User: The target is a DUF3310 domain-containing protein from Hyphomicrobiales: MTHRHIDPKGWTLAKIDDVIGYGGLPAWLELRDAVRSDPNLLPKIRRIASHGTKHGEDIDAYRFWLNIADHLEGEHKAKAAPVGE
The starting nanobody, numbered sequentially along its chain, is: EVQLVESGGGLVQAGGSLRLSCAASGRSSRVPYVGWFRQAPGKERTFVARINLILDSTYYADSVKGRFTISRDNAKNTVYLQMNSLKPEDTAIYYCAAGTGAESEESFPYWGQGTQVTVSS

Structure prediction before any mutation:
Amino acid sequence: MTHRHIDPKGWTLAKIDDVIGYGGLPAWLELRDAVRSDPNLLPKIRRIASHGTKHGEDIDAYRFWLNIADHLEGEHKAKAAPVGE
Amino acid sequence: EVQLVESGGGLVQAGGSLRLSCAASGRSSRVPYVGWFRQAPGKERTFVARINLILDSTYYADSVKGRFTISRDNAKNTVYLQMNSLKPEDTAIYYCAAGTGAESEESFPYWGQGTQVTVSS
């Protein structure tokens, strides 16, 4: 928990970094579900994951989440566009 | 530490079907990929299929595409390999593996004991 008076349900850069860098699979599934509900989280995830691949202790986790962000962005675009055009 | 236990192997006639299960226990590591590998007698172990546990996306070796399906039970820590249209060349020990990478055995630090599949003509 942070003392920054952040809404506990809010997905801050710090929370995303904690989840990707130190969370287990259940926390990763929560982040996935959050992105599926709010694709505006994708820029935050990409920012955190890009920095983590260069500076993080678990580089593989951050590289994985760059892949996940690409896939989830593709899911969102497919839902927003009509089939066939 | 992750422990993996395979089951569902056995003897089946060519053209038949089997479903393998991989039960996972111990969730101390972030291992979002689960895959199946197989080793025929006297040969190197080769990749069969994998699933991404975060996305449920799948990837298959060319030799099994259209015949094998990897899936998972959302309520259980279990991954399945449904094997249809089995051929004698599918005869092998099938291993479940878990890891963080996507491409090779080196990306999978955790392995089960293996289960024998024998396909007779």

Reply: All structures and binding effects discussed here are computed, and none has been measured.

User: What does R30G+L55W do?

Reply: It gives a large predicted loss. In the starting baseline, R30 in CDR1 hydrogen-bonds to the backbone of target G21 and G23, lies against W28 and forms a salt bridge with D58. Binder L55 in CDR2 rests on target I68 and H71. Glycine removes one side chain and tryptophan may crowd the other site, but no reliable bound arrangement emerges to check this.

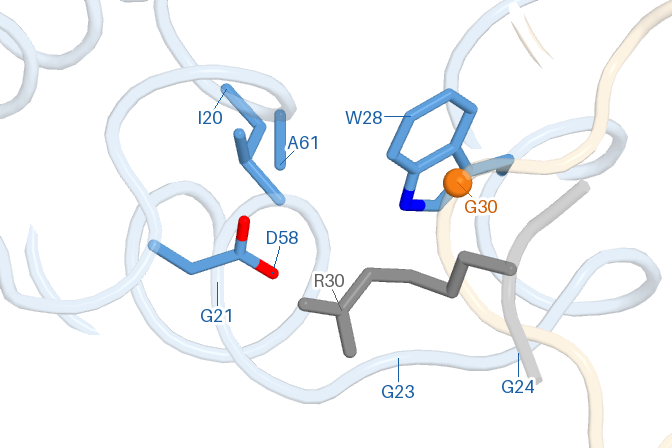
R30G near target G21, G23, W28 and D58, with the old side chain gray, the new one orange and target residues blue. These views use one predicted model apiece and draw its polar contacts as dashes; a bond that most other predictions lack is treated as absent in the text.

User: And N52F+I54Y?

Reply: The calculation strongly disfavors it. In CDR2, N52 touches target F64, while I54 nestles among target W28, L29, R32, F64 and I68. The added rings may be too bulky, though the variant's placement is too uncertain to tell.

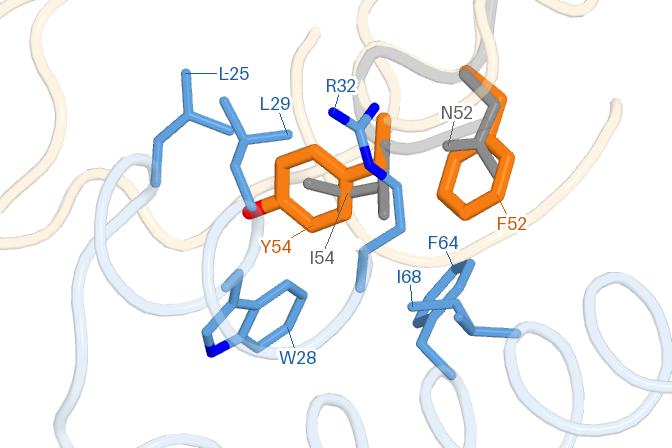
N52F+I54Y near target W28, L29, R32, F64 and I68.

User: What about R30F+L55S?

Reply: Predicted binding is sharply reduced. Phenylalanine cannot make the binder arginine's polar contacts, and serine offers little greasy surface to target I68 and H71. Either could matter, as the model finds no convincing complex.

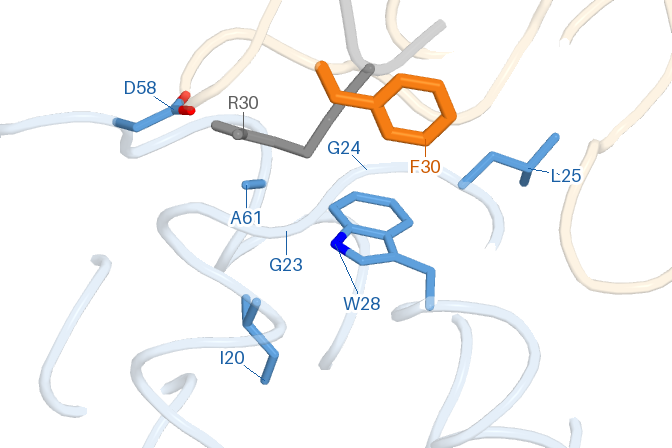
R30F near target G23, W28 and D58.

User: How does R27I+I54W fare?

Reply: It is predicted to be very damaging, and the binding geometry is unresolved. R27 in CDR1 has no consistent contact to lose, so suspicion falls on fitting tryptophan into the hydrophobic site of binder I54.

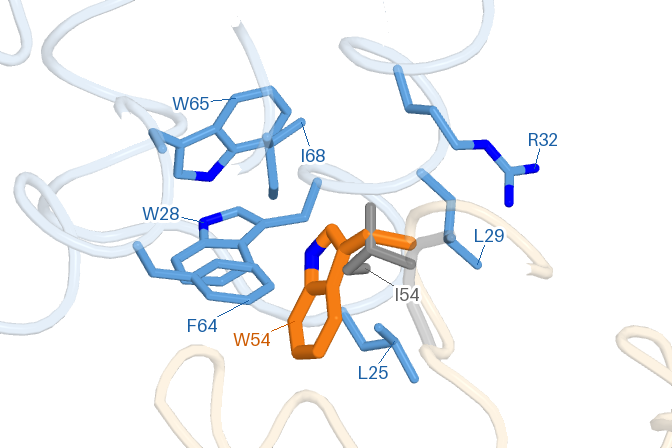
I54W near target W28, L29, F64 and I68.

User: Next is R27K+L55P.

Reply: This is another large predicted loss, with no dependable model of the complex. Lysine keeps the charge at binder position 27. Proline constrains the backbone and may distort CDR2 where leucine meets target I68 and H71.

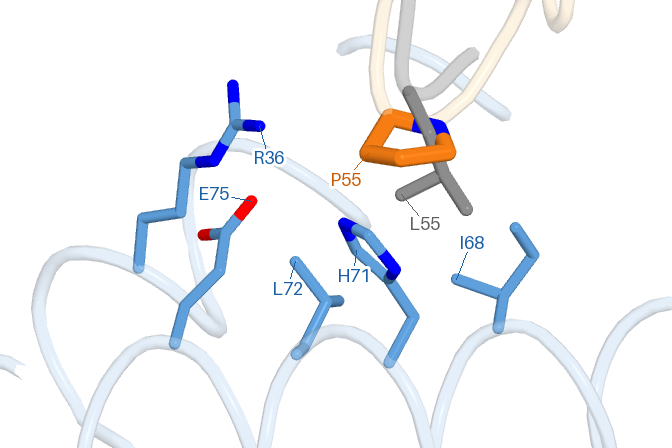
L55P near target I68, H71 and L72.

User: What happens with V31F+N52F?

Reply: It is predicted to impair binding. In CDR1, V31 only grazes target L25, and F31 makes no lasting contact. Binder F52 reaches target I68 as well as F64, but binder P32 loses target W28, and binder I54 loses target F64. The new bulk may displace useful neighbors.

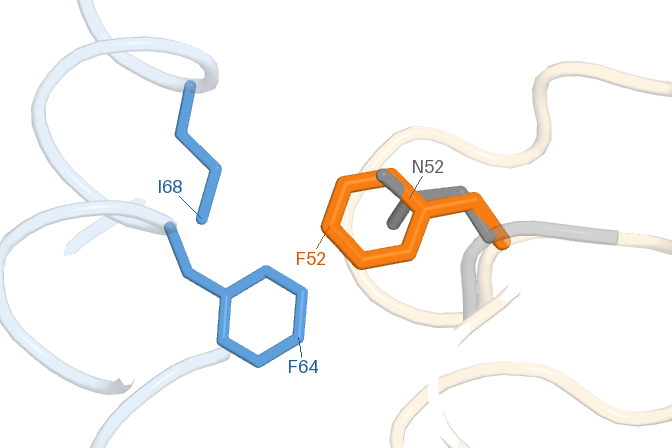
N52F beside target F64 and I68.

User: And S57T+T100I?

Reply: This is a predicted gain, and both swaps enter the baseline. In CDR3, T100 only brushes target D60, whereas I100 fits against target W28, D60, A61 and F64. Replacing a hydroxyl with more hydrocarbon plausibly suits this largely nonpolar patch. T57 in CDR2 adds just a faint touch on target H71, so isoleucine is the likelier contributor.

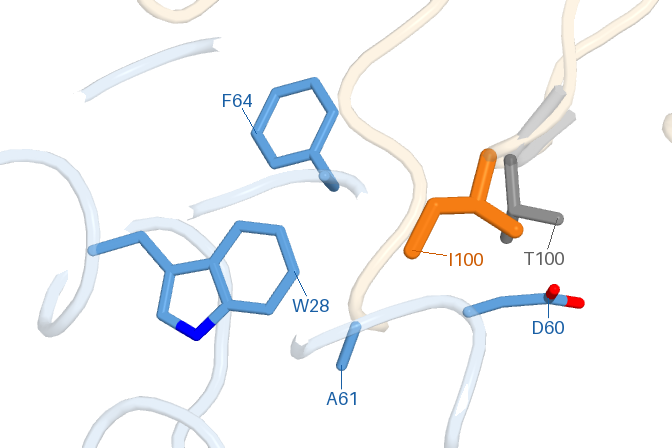
T100I beside target W28, D60, A61 and F64.

User: What does P32E+N52G do?

Reply: It is heavily disfavored by the calculation. P32 in CDR1 lies on the rings of target W28 and F64, and binder N52 also meets F64. A charge beside those rings and a looser CDR2 could both hurt, but the variant cannot be placed reliably.

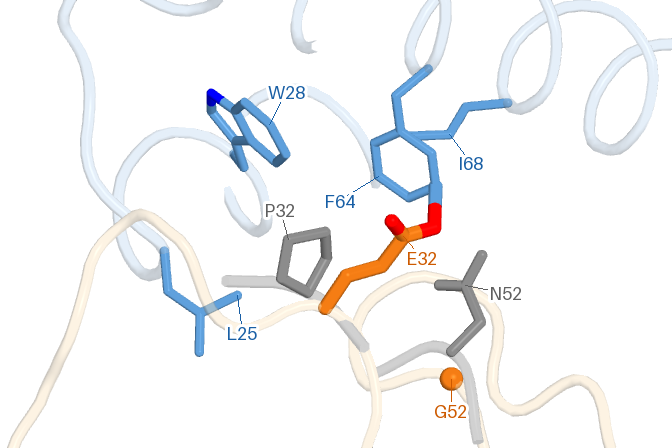
P32E+N52G near target W28, F64 and I68.

User: How about S29M+I100T?

Reply: Predicted binding is reduced. Binder T100 keeps target D60 but gives up W28, A61 and F64, while M29 in CDR1 loses serine's slight touch on target L25. This supports the value of isoleucine without isolating it.

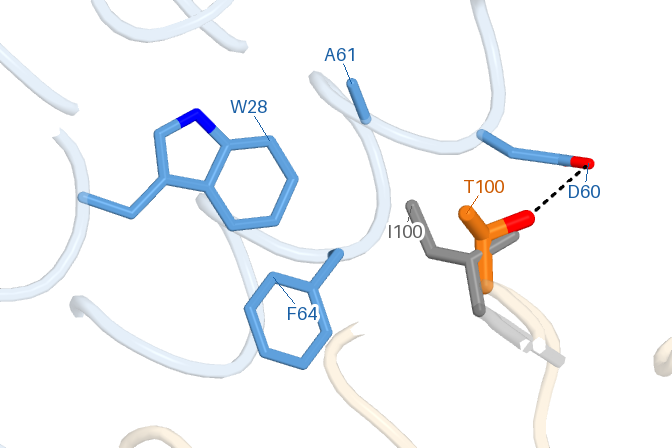
I100T beside target W28, D60, A61 and F64.

User: And R30Y+I100K?

Reply: The predicted loss is large. In the baseline, binder R30 now hydrogen-bonds to the backbone of target I20 and G21. Tyrosine drops those bonds and the contacts with target W28 and D58, keeping only G23 and G24. Binder K100 forms its own salt bridge to target D58 but leaves W28, A61 and F64, apparently a poor trade.

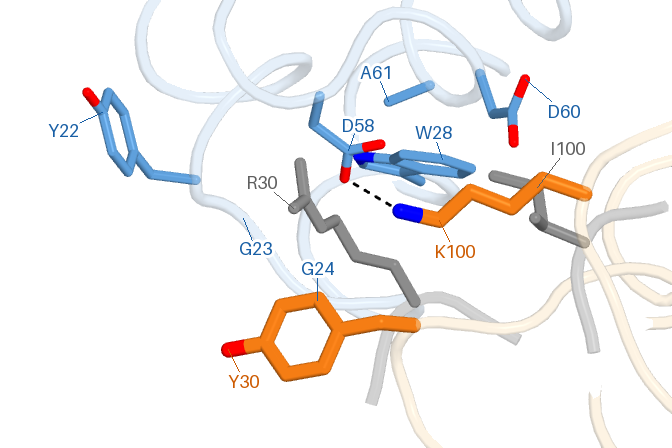
R30Y+I100K near target G23, G24, W28, D58 and D60.

User: What about R30N+Y33V?

Reply: Predicted binding is essentially unchanged, and the baseline stays. Binder N30 lacks the salt bridge to target D58, yet hydrogen-bonds to the G23 backbone and touches G24 and W28. V33 in CDR1 meets target F64 as tyrosine does. The salt bridge thus seems dispensable, at least in this pairing.

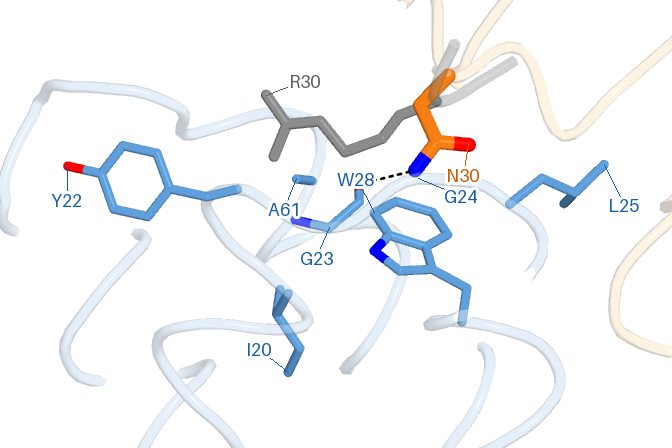
R30N near target G23, G24 and W28.

User: Next is G101R+S104G, both in CDR3.

Reply: The calculation favors it, and both swaps join the baseline. Binder G101 has no regular partner, but R101 lies against target D60 and forms a salt bridge with it. Binder position 104 makes no stable contact either way. Binder P32 also gains target L25, while binder I100 loses target F64. Charge pairing is the likeliest explanation, though glycine might help the loop adjust.

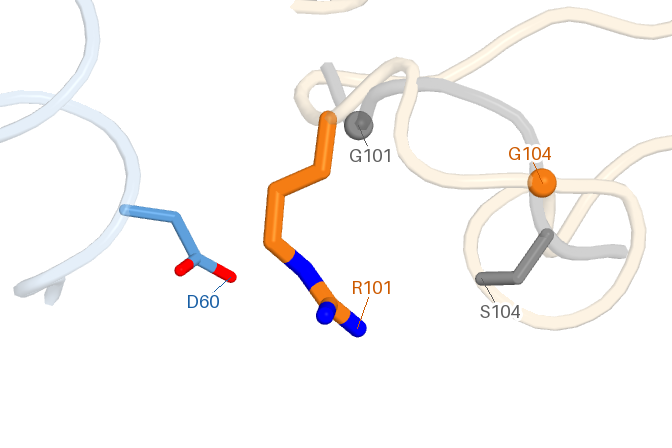
G101R+S104G with target D60.

User: What does P32K+I100R do?

Reply: It is predicted to impair binding severely. Binder K32 keeps target W28 and F64, exchanging L25 for A61. Binder R100 forms a salt bridge with target D60 but abandons W28 and A61, and binder R30 slips off target G23 and W28. Long charged side chains seem ill suited to this nonpolar area.

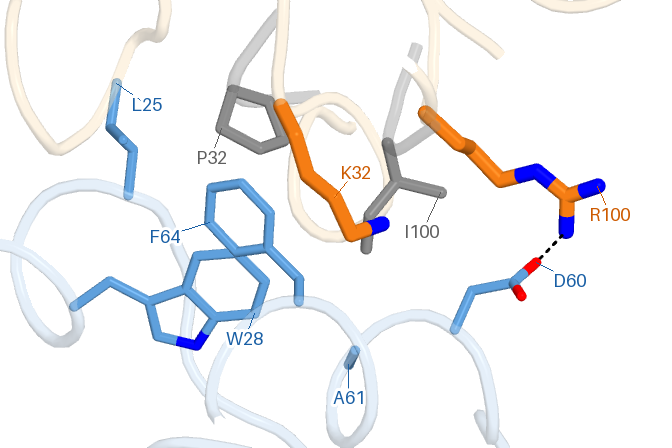
P32K+I100R near target L25, W28, D60, A61 and F64.

User: And S29R+I54F?

Reply: Predicted binding is greatly reduced. Binder R29 skims target L25, as serine does. Binder F54 keeps isoleucine's contacts, including its backbone hydrogen bond to target R32, and adds W65. However, binder P32, N52 and L55 lose target L25, F64 and L72, respectively. The ring may wedge its neighbors away.

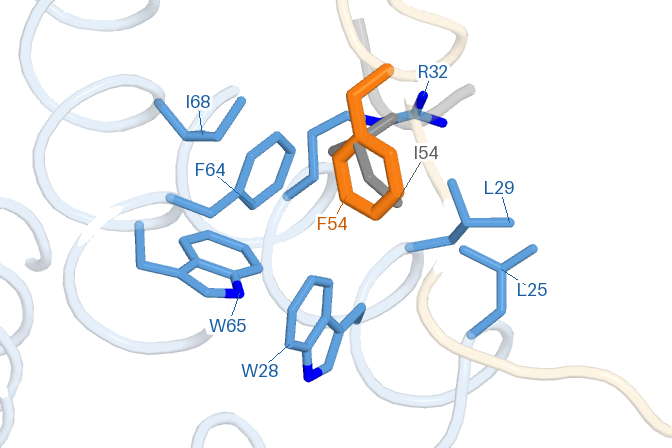
I54F among target W28, L29, R32, F64, W65 and I68.

User: How does S28W+P32M fare?

Reply: It is strongly disfavored by the calculation. In CDR1, tryptophan loses the light touch of S28 on target P26, and M32 keeps target W28 and F64 but not L25. Binder R30 trades packing on target G23 for a hydrogen bond to its backbone. These modest changes hardly explain the drop, although proline's rigidity may matter.

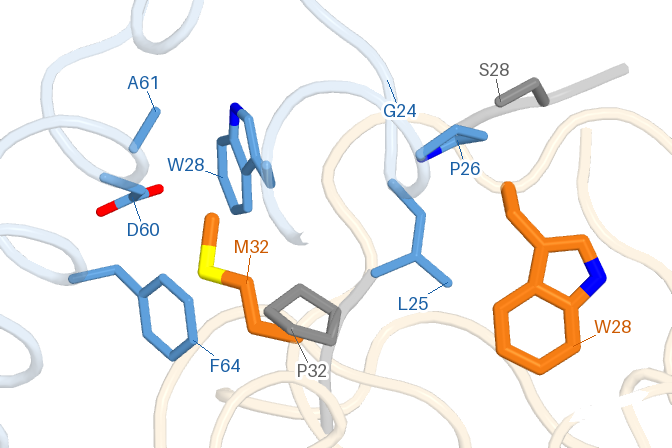
S28W+P32M near target L25, P26, W28 and F64.

User: What about Y33F+L55V?

Reply: It is predicted to be tolerated, with no real change, so the baseline stands. Binder F33 still meets target F64, suggesting the hydroxyl is unnecessary. Binder V55 loses the contact leucine now has with target L72 but retains I68 and H71, which appears sufficient.

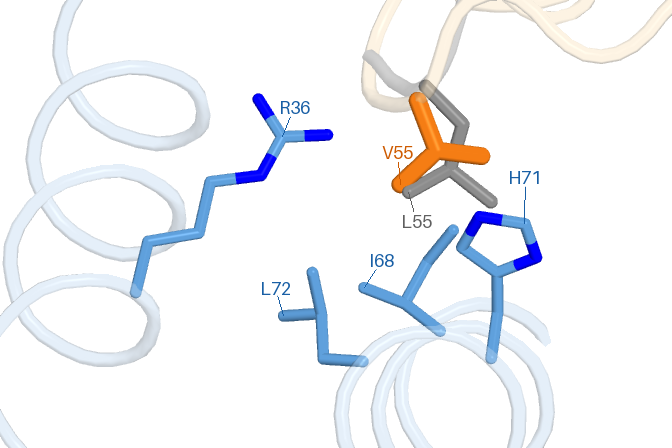
L55V beside target I68, H71 and L72.

User: And Y33W+N52M?

Reply: The result is a predicted loss. Binder W33 has only a marginal contact with target F64, where tyrosine sits firmly. Binder M52 adds target I68 to F64, while binder R101 no longer lies against target D60. Extra bulk may again disturb the fit.

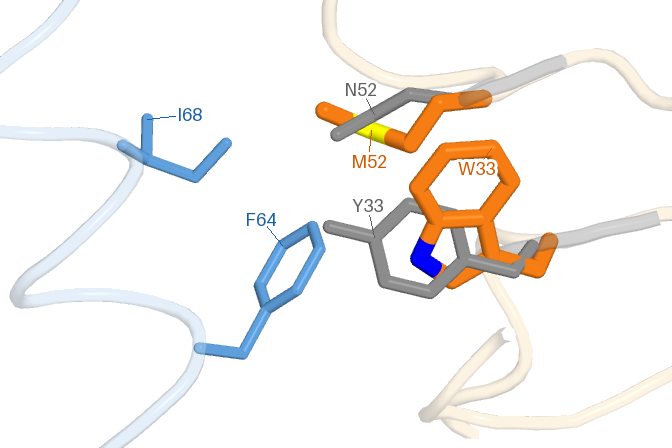
Y33W+N52M beside target F64 and I68.

User: What does R30M+R101L do?

Reply: It is predicted to be damaging. Binder M30 touches target G24, L25 and W28 but lacks arginine's hydrogen bonds and salt bridge. Binder L101 meets target D60, R63 and F64 without pairing with the D60 charge, and binder P32 loses target L25. The new hydrophobic contacts, and a salt bridge from binder E103 to target R63, apparently fail to compensate.

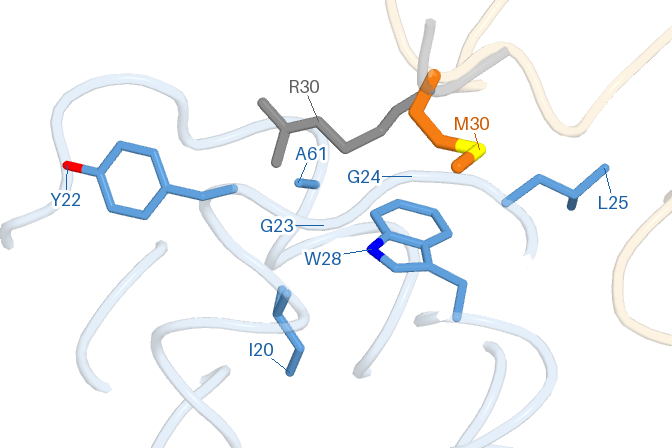
R30M near target I20, G23, G24, L25 and W28.

User: Which design is best overall?

Reply: The baseline carrying S57T+T100I+G101R+S104G, which has a confidently modelled interface and far better predicted binding than the start: EVQLVESGGGLVQAGGSLRLSCAASGRSSRVPYVGWFRQAPGKERTFVARINLILDTTYYADSVKGRFTISRDNAKNTVYLQMNSLKPEDTAIYYCAAGIRAEGEESFPYWGQGTQVTVSS

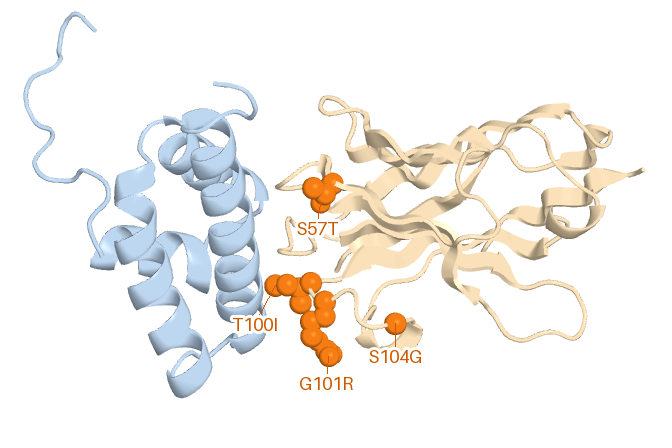
The final complex, with the target pale blue, the binder pale orange and side chains that differ from the start as orange spheres.

User: What does this target want from a binder?

Reply: The predictions favor compact nonpolar side chains around target W28 and F64, with polar contacts alongside. Since every step combines swaps, preferences at single positions are inferences.

On the binder, the favored core is proline at 32 and isoleucine at both 54 and 100, all against target W28. Small N52 suits the edge of target F64, as does tyrosine, phenylalanine or valine at binder position 33. Leucine or valine at binder position 55 covers target I68 and H71.

Binder position 30 appears to need a hydrogen-bond donor for the target backbone around I20 to G23, with arginine or asparagine serving. Arginine at binder position 101 is favored for pairing with target D60.

The predictions argue against aromatic rings at binder positions 30, 52 and 54, tryptophan at 33, charges at 32 or 100, and tryptophan, serine or proline at 55. An extra contact seems worth little when it costs neighboring residues theirs.